Point mutations in a minibinder against a CerR family protein

The starting design was a 65-residue helical minibinder, modelled against a mostly helical patch of a CerR family C-terminal domain-containing protein from Alphaproteobacteria. Nothing was measured in the lab: all structures and binding effects here are computational predictions.

Target sequence: MTDRSAVEAETPQDGGPRSERTRDRILWAAEDVIAELGYSATSLRKIAERAEVPVALVSYHFGTKLELYRAIFRLRVPTIVGQRQTGLEIARLESDLDRRLELVVRALIVPMLSLRNSGHFGAILSREVIEPNNIERGIFAEMFDPVAEMVVAALRECLPTWGDAEIHYAYNTLLGAMMYFMADTGRIVRLSKGAADPDRAEEAAQHLVDILVAGLRHRRRR

Starting binder: MKKKKSIDDVQKEVQDLLFSFSSPETKIKKLKKILKELEESDDKSEESKKLIKAIKKAIKFLSKI

This is the structural model for those sequences.
């Protein structure tokens, strides 16, 4: 017998469209509120207000603030990770190490910049990178470190004369440049009087890749 | 008369597709088309085999979304 969609009638274990839509609303509200206020200043009550649901329902679906915060990453990160892994696999087929280096840099940068226009996740991720408590939260270790190790290994293959410190500083330089583009909220457009705009993500990514690859190639000759 | 694509041309096509700003769903759809064409080809070169394997891995990773 079909439930008439009465709010009280559906159970969470059903996993039906109503429960999924409510869970998604809470996630979107959490992303918005955390992007606006930051993790520490956000509470489940503030998220519940934004989602227009009782706070008990937020706790029911996600448990703690930390588990809800992790759920945002579990929603967003698999796309980034999968695209990076895919890009790295294709880059390894390229026998020309100069071309392979460019493809490795693209594999890191393009998936991230392609998310710039699809919500607030870039801001959340950029803040988590510099958050003093990030090690205790374990988000990078769980969700990013495996693909980060693949990128580092690919860079090492392209830069065989570089030591471990040089490879890791190169990786962190690539991340830093990428994260600033993700964190920008309008300064680049204002300063450039519209000549440059990170919301033109494909154009921005190409310029970023060109500069970073040129820098890596130059140092490699040393 | 059909135009003949080299394996290098197909590899570049795959590179361009994967590094585009297309959605994972669009990439999967187009990669499956390229994969089918490669598997139906009589090309048994080492390069073709490596590309087929890489495309299959790419589809698997993208499908985990």
């Amino acid at each position: 017998m079909t439930d008439r969609s009465a709010v009280e009638a559906e159970t969470p274990q059903d996993g039906g469209p109503r429960s999924e839509r409510t869970r998604d609303r809470i996630l979107w509200a959490a992303e918005d509120v955390i992007a606006e206020l930051g993790y520490s200043a956000t509470s489940l009550r503030k998220i519940a207000e934004r989602a227009e649901v009782p706070v008990a329902l937020v706790s029911y679906h996600f448990g703690t603030k930390l588990e809800l915060y992790r759920a945002i990453f579990r929603l967003r990160v698999p796309t980034i990770v999968g695209q990076r892994q895919t890009g790295l696999e294709i880059a390894r087929l390229e026998s020309d190490l100069d071309r392979r280096l460019e493809l490795v840099v693209r594999a890191l940068i393009v998936p991230m910049l392609s998310l710039r226009n699809s919500g607030h996740f870039g801001a959340i991720l950029s803040r988590e990178v510099i958050e003093p408590n990030n090690i205790e939260r374990g988000i990078f270790a769980e969700m990013f470190d495996p693909v980060a190790e693949m990128v580092v290994a690919a860079l090492r293959e392209c830069l065989p004369t570089w030591g471990d410190a040089e490879i890791h500083y190169a990786y962190n330089t690539l991340l830093g440049a990428m994260m600033y583009f993700m964190a920008d909220t309008g300064r680049i457009v204002r300063l450039s009087k519209g000549a440059a705009d990170p919301d033109r993500a494909e154009e921005a990514a190409q310029h970023l890749v060109d500069i970073l690859v040129a820098g890596l190639r130059h140092r490699r000759r040393r | 008369m059909k135009k003949k694509k080299s394996i290098d041309d197909v590899q570049k096509e795959v590179q361009d597709l994967l590094f585009s700003f297309s959605s994972p769903e669009t990439k999967i759809k187009k990669l499956k088309k390229i994969l089918k064409e490669l598997e139906e080809s009589d090309d048994k070169s080492e390069e073709s085999k490596k590309l087929i394997k890489a495309i299959k891995k790419a589809i698997k990773f993208l499908s985990k979304i």

On the binder's helix 1, Gln11 lay against target Leu93, Gln15 against Ile90 and Leu103 with a hydrogen bond to Arg99, and Leu18 against Thr86 and Ile90. Binder Phe19 sat among target Gly87, Leu103, Arg106 and Ala107, while Phe21, in the following loop, reached Val110, Leu113, Ser114, Ala201, Glu202 and Ala205. From helix 3, Lys50 touched target Leu93, Lys57 formed a salt bridge with Glu89, and Phe61 covered Gly82. The terminal Ile65 rested on target Thr79.

Throughout, residues numbered up to 65 belong to the binder, and higher numbers to the target. Each mutant was built on and compared with the baseline, meaning the best design up to that point.

1. Changing phenylalanine 61 to tyrosine left predicted binding essentially unchanged. Both rings lay over target Gly82 from helix 3, and the added hydroxyl found no hydrogen-bond partner. The starting design remained the baseline.

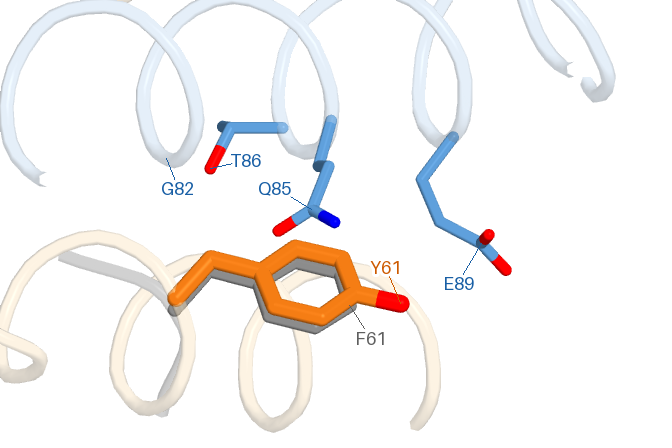
Phenylalanine 61 to tyrosine near target Gly82, Gln85, Thr86 and Glu89, with the old side chain in gray, the new one in orange and target residues in blue. Each close-up shows one of several predicted models, with close polar atoms joined by dashes; a bond that most other predictions lack is treated as absent in the text.

2. Phenylalanine 61 to glutamate gave a predicted gain. Glutamate kept the contact with target Gly82, while binder Gln15 lost its contact with Ile90. No new salt bridge appeared, so the contacts do not explain the gain, though a flexible, polar side chain may suit this spot better than a ring. This mutant became the baseline.

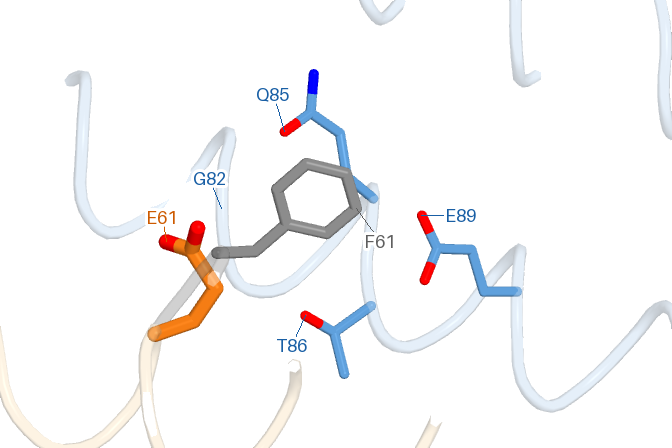
Phenylalanine 61 to glutamate, with target Gly82, Gln85, Thr86 and Glu89.

3. With serine 20 to valine, computed binding went down sharply. This loop residue had only grazed target Val110, and the valine grazed Glu202 instead. Binder Val14 and Phe19 gained contacts with Ile90 and Val110 respectively, and Ile65 lost one it had in the baseline with Gln83. Those shifts hardly account for so large a loss. Possibly a β-branched side chain distorted the turn between Phe19 and Phe21.

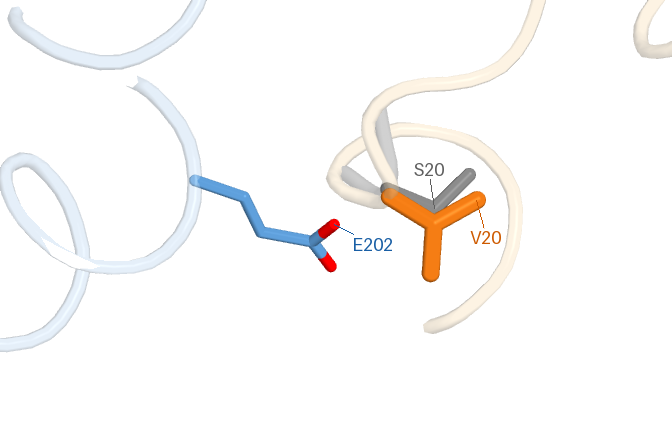
Serine 20 to valine, with target Glu202.

4. A double mutant, lysine 50 to phenylalanine and lysine 57 to leucine, came out far behind in the prediction. Phe50 lay against target Leu93 as the lysine had, but Leu57 gave up the salt bridge to Glu89 and only brushed that residue and Thr86. Binder Gln15 regained Ile90 but lost a hydrogen bond that it made to Glu94 in the baseline. The missing charge pair is a plausible cause, although neither mutation was tested alone.

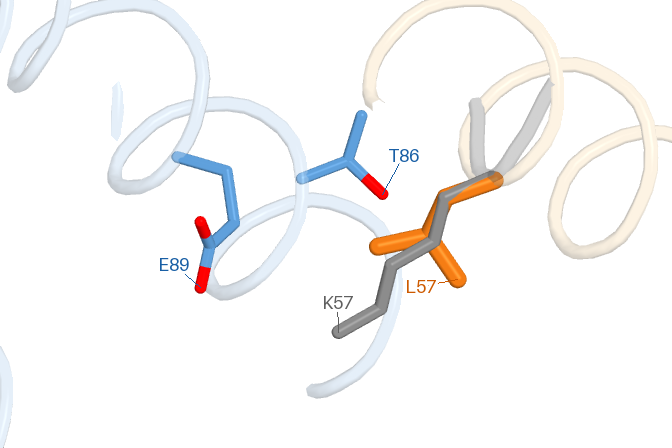
Lysine 57 to leucine, with target Thr86 and Glu89.

5. Alanine 54 to glycine, together with alanine 58 to proline, produced a large predicted loss. Gly54 stayed in light contact with target Ile90 and Leu93. Pro58 pressed against Thr86 and Ile90, where alanine had just skimmed Thr86, while binder Lys50 lost Leu93 and Ile65 lost Gln83. Glycine makes a helix more flexible and proline removes a backbone hydrogen bond, so helix 3 may have been destabilized. The two effects cannot be separated here.

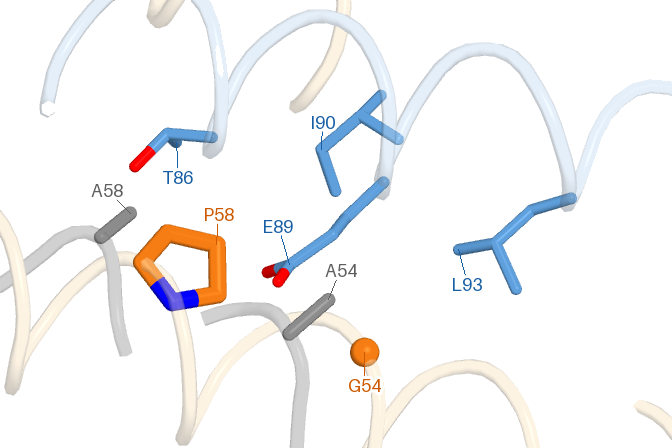
Alanine 54 to glycine and alanine 58 to proline, with target Thr86, Glu89, Ile90 and Leu93.

6. The mutant combining phenylalanine 19 to aspartate with phenylalanine 21 to leucine underperformed badly in silico. The binder could not be placed reliably, so there were no new contacts to interpret. Phe19 had occupied a largely nonpolar site around target Leu103 and Ala107. Burying a short, charged side chain there would probably be costly, even with Arg106 nearby, but this mutant alone could not assign the blame.

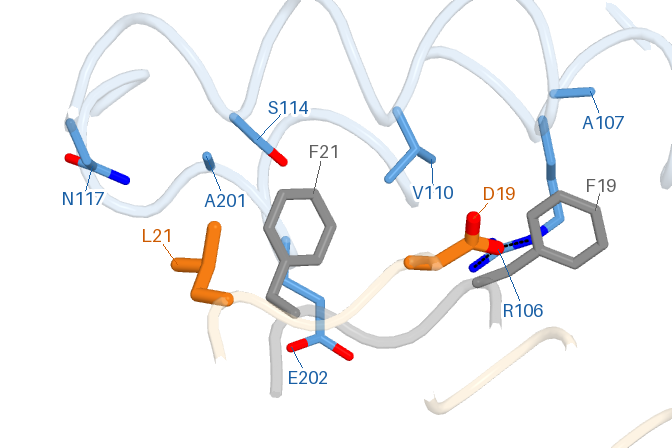
Phenylalanine 19 to aspartate and phenylalanine 21 to leucine, with target residues including Arg106, Ala107, Val110, Ser114 and Glu202.

7. Isoleucine 65 to glutamine made no real difference to computed binding. The glutamine kept target Thr79 but let go of Gln83, and binder Gln15 recovered its contact with Ile90. The end of the chain apparently did not need a hydrophobic side chain. The baseline kept Ile65.

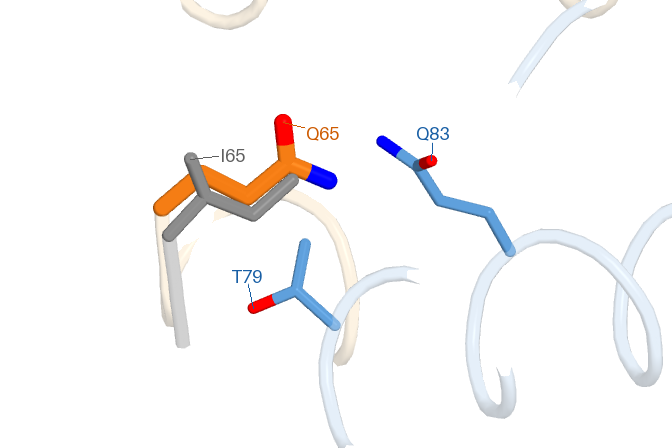
Isoleucine 65 to glutamine, with target Thr79 and Gln83.

8. The pairing of phenylalanine 19 to leucine and phenylalanine 21 to leucine came out ahead in the prediction. Leu19 retained target Gly87, Leu103, Arg106 and Ala107 and added a backbone hydrogen bond with Arg106. Leu21 held Val110, Ser114, Ala201 and Glu202, gave up Leu113 and Ala205, and made a backbone hydrogen bond with Glu202. Along helix 1, Lys12 now met target Arg99, Val14 met Ile90, and Gln15 traded its hydrogen bond to Glu94 for one to the Ile90 backbone.

The smaller side chains may have let helix 1 settle more snugly, though neither can be credited alone. This mutant differed from mutant 6 only at position 19, which points to the aspartate as the problem there. Both leucines were carried forward.

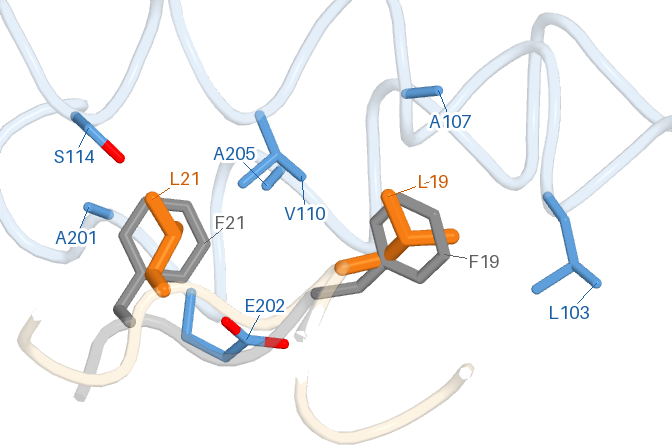
Phenylalanines 19 and 21 to leucine, with target residues including Leu103, Ala107, Val110, Ser114 and Glu202.

9. Predicted binding was reduced by glutamate 61 to tyrosine. In this baseline the glutamate made only glancing contact with target Gly82 and Thr86, whereas the tyrosine formed a hydrogen bond to Gln85. The extra bond evidently did not make up for the swap. The contacts offer no clear reason, but the result agreed with mutants 1 and 2 in favoring glutamate over an aromatic ring.

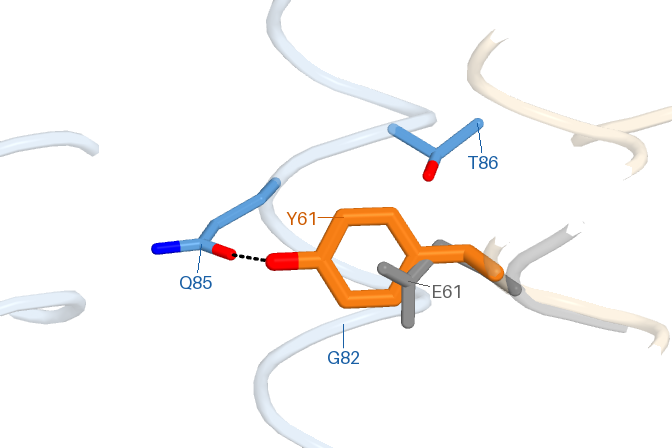
Glutamate 61 to tyrosine, with target Gly82, Gln85 and Thr86.

10. The valine 14 to alanine mutant outperformed the baseline in silico. Position 14, in helix 1, went from resting on target Ile90 to just brushing it. In exchange, binder Leu51 came into contact with Ile90 and Leu93, and Glu61 with Thr86. Trimming the side chain may have let helix 3 move closer, and alanine also forms helices more readily than valine. Ala14 joined the baseline.

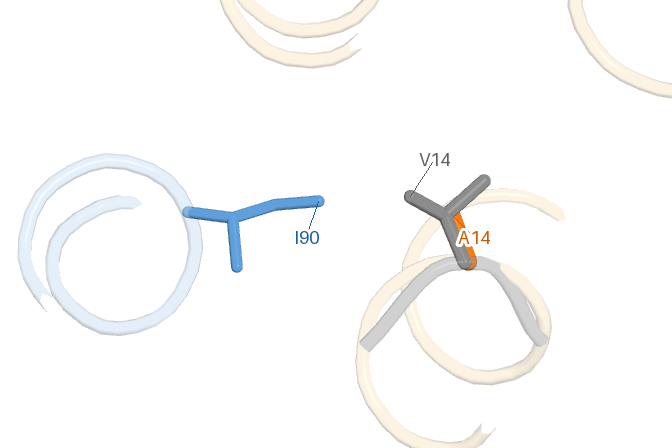
Valine 14 to alanine, with target Ile90.

11. Computed binding fell steeply with alanine 58 to valine. The valine pushed against target Thr86 and Glu89, where alanine had only skimmed Thr86. Binder Leu51 lost Ile90, and Leu21 lost a contact it had by then regained with Leu113. Binder Asp8 also moved away from the like-charged Glu94, but any relief was outweighed. Position 58 probably has little room, so extra bulk could wedge helix 3 away, which would also fit the proline in mutant 5.

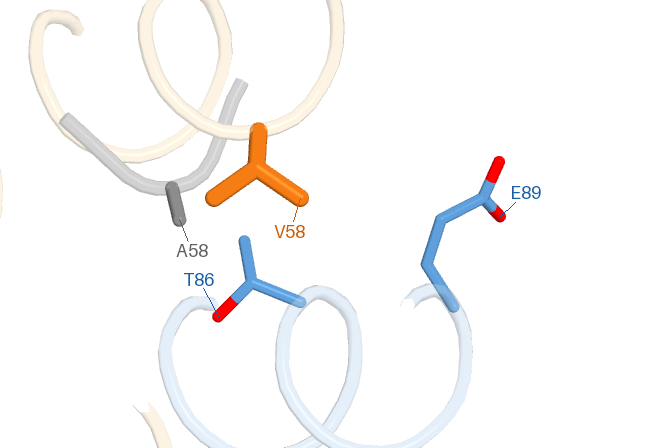
Alanine 58 to valine, with target Thr86 and Glu89.

12. Alanine 14 to isoleucine plus glutamine 15 to tyrosine led to a large predicted loss. The model found no dependable binding arrangement. Gln15 had been hydrogen-bonded to target Arg99 and the Ile90 backbone while lying against Ile90 and Leu103, with Ala14 lightly touching Ile90. Both mutations added bulk in that region, so either could have been responsible.

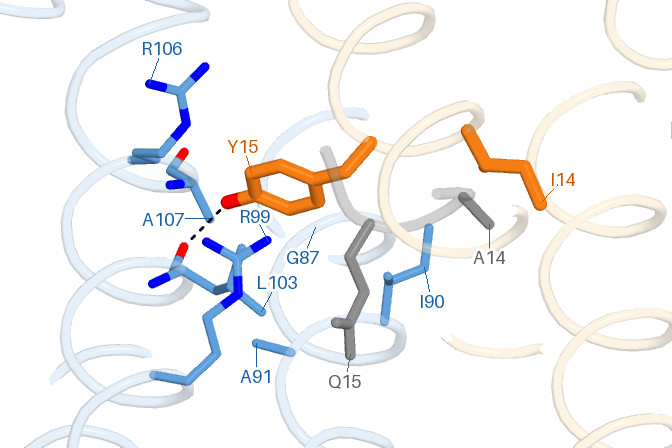
Alanine 14 to isoleucine and glutamine 15 to tyrosine, with target residues including Ile90, Ala91, Arg99 and Leu103.

13. Leucine 19 to histidine left the design far behind in the prediction. The histidine kept all of leucine's target neighbors and added hydrogen bonds to the backbone of Gly87 and Leu103. Binder Lys27, Ala58 and Ile65 gained contacts with Gln83, Thr86 and Pro78 respectively, while Leu21 lost Leu113, Lys50 lost Leu93, and Asp8 drew away from Glu94. The new bonds probably did not repay the cost of burying a polar ring. As with aspartate, the result suggested that this site prefers a nonpolar occupant.

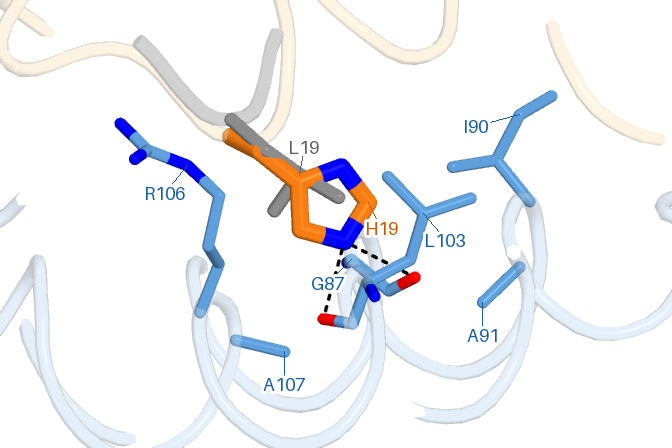
Leucine 19 to histidine, with target residues including Gly87, Leu103, Arg106 and Ala107.

14. On its own, glutamine 15 to tyrosine greatly reduced predicted binding. Once again the binder's position was too uncertain to read contacts from. Glutamine's amide can both donate and accept hydrogen bonds, which suits a site between the target's Ile90 backbone and Arg99, and a large, rigid ring probably cannot fit the same way. This mutation was enough to reproduce the loss in mutant 12, leaving the effect of Ile14 unknown.

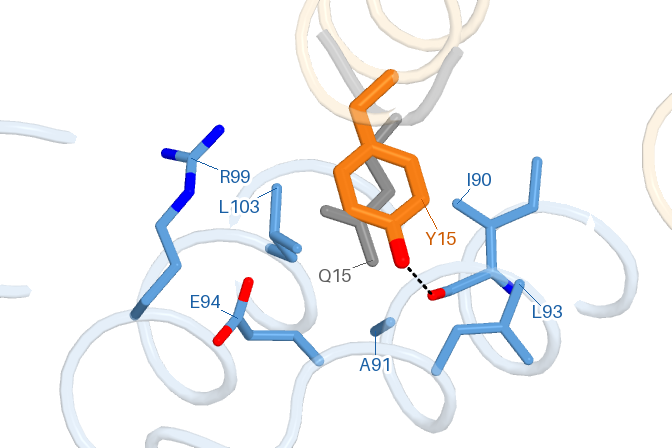
Glutamine 15 to tyrosine, with target residues including Ile90, Glu94, Arg99 and Leu103.

15. After isoleucine 65 to asparagine, computed binding stayed about level. The asparagine remained against target Thr79 and hydrogen-bonded to it, but lost Gln83. A bond at a presumably mobile chain end may be worth little, since water can serve as a partner just as well. The baseline did not change.

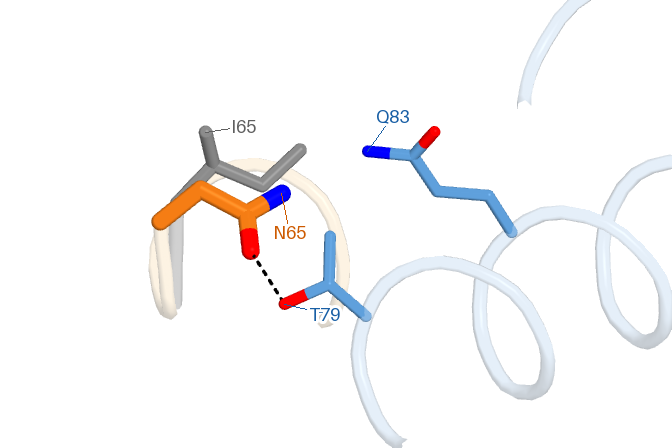
Isoleucine 65 to asparagine, with target Thr79 and Gln83.

16. Isoleucine 65 to alanine was likewise neutral in the prediction. Alanine made only faint contact with target Thr79 and Gln83, and binder Glu61 picked up Gln83. Together with the glutamine and asparagine mutants, this suggested that the terminal side chain contributed little. Ile65 was retained.

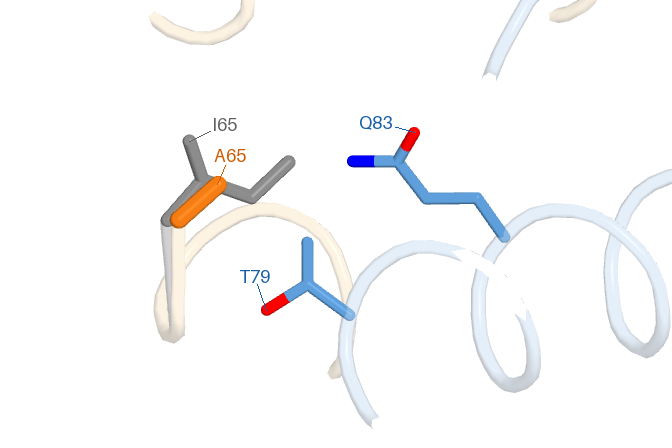
Isoleucine 65 to alanine, with target Thr79 and Gln83.

The best design overall was mutant 10, which carried valine 14 to alanine, phenylalanines 19 and 21 to leucine, and phenylalanine 61 to glutamate. It far outperformed the starting design in silico, and its interface was modelled with confidence.

Final binder: MKKKKSIDDVQKEAQDLLLSLSSPETKIKKLKKILKELEESDDKSEESKKLIKAIKKAIKELSKI

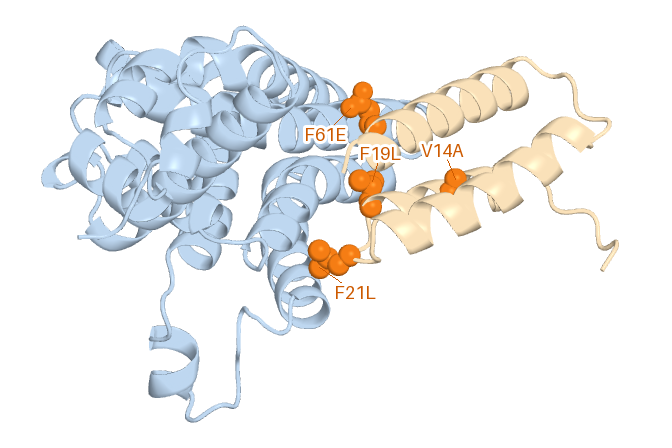
The whole final complex, with the target in pale blue, the binder in pale orange and the side chains that differ from the start as orange spheres.

For this target, the predictions favored an interface carried by helix 1 and the loop after it. Position 19 needed a nonpolar side chain for the site around target Leu103 and Ala107, and did best as leucine paired with Leu21 against Val110. Position 15 favored glutamine, bridging target Arg99 and the Ile90 backbone. In the final model, binder Leu18 and Leu51 also covered Ile90, Gln11 bonded to the Leu93 backbone, and Asp16 paired with Arg99, though none of these was mutated.

Around that core, the predictions favored alanine at 14 and 58, serine at 20 and glutamate at 61. The Lys57 salt bridge to target Glu89 looked worth keeping, although it was only tested in a double mutant, and position 65 accepted everything tried. The models argued against polar or charged residues at 19, tyrosine at 15, valine at 20 or 58, rings at 61, and the glycine and proline pair in helix 3. Added contacts or hydrogen bonds were not enough in themselves to improve predicted binding.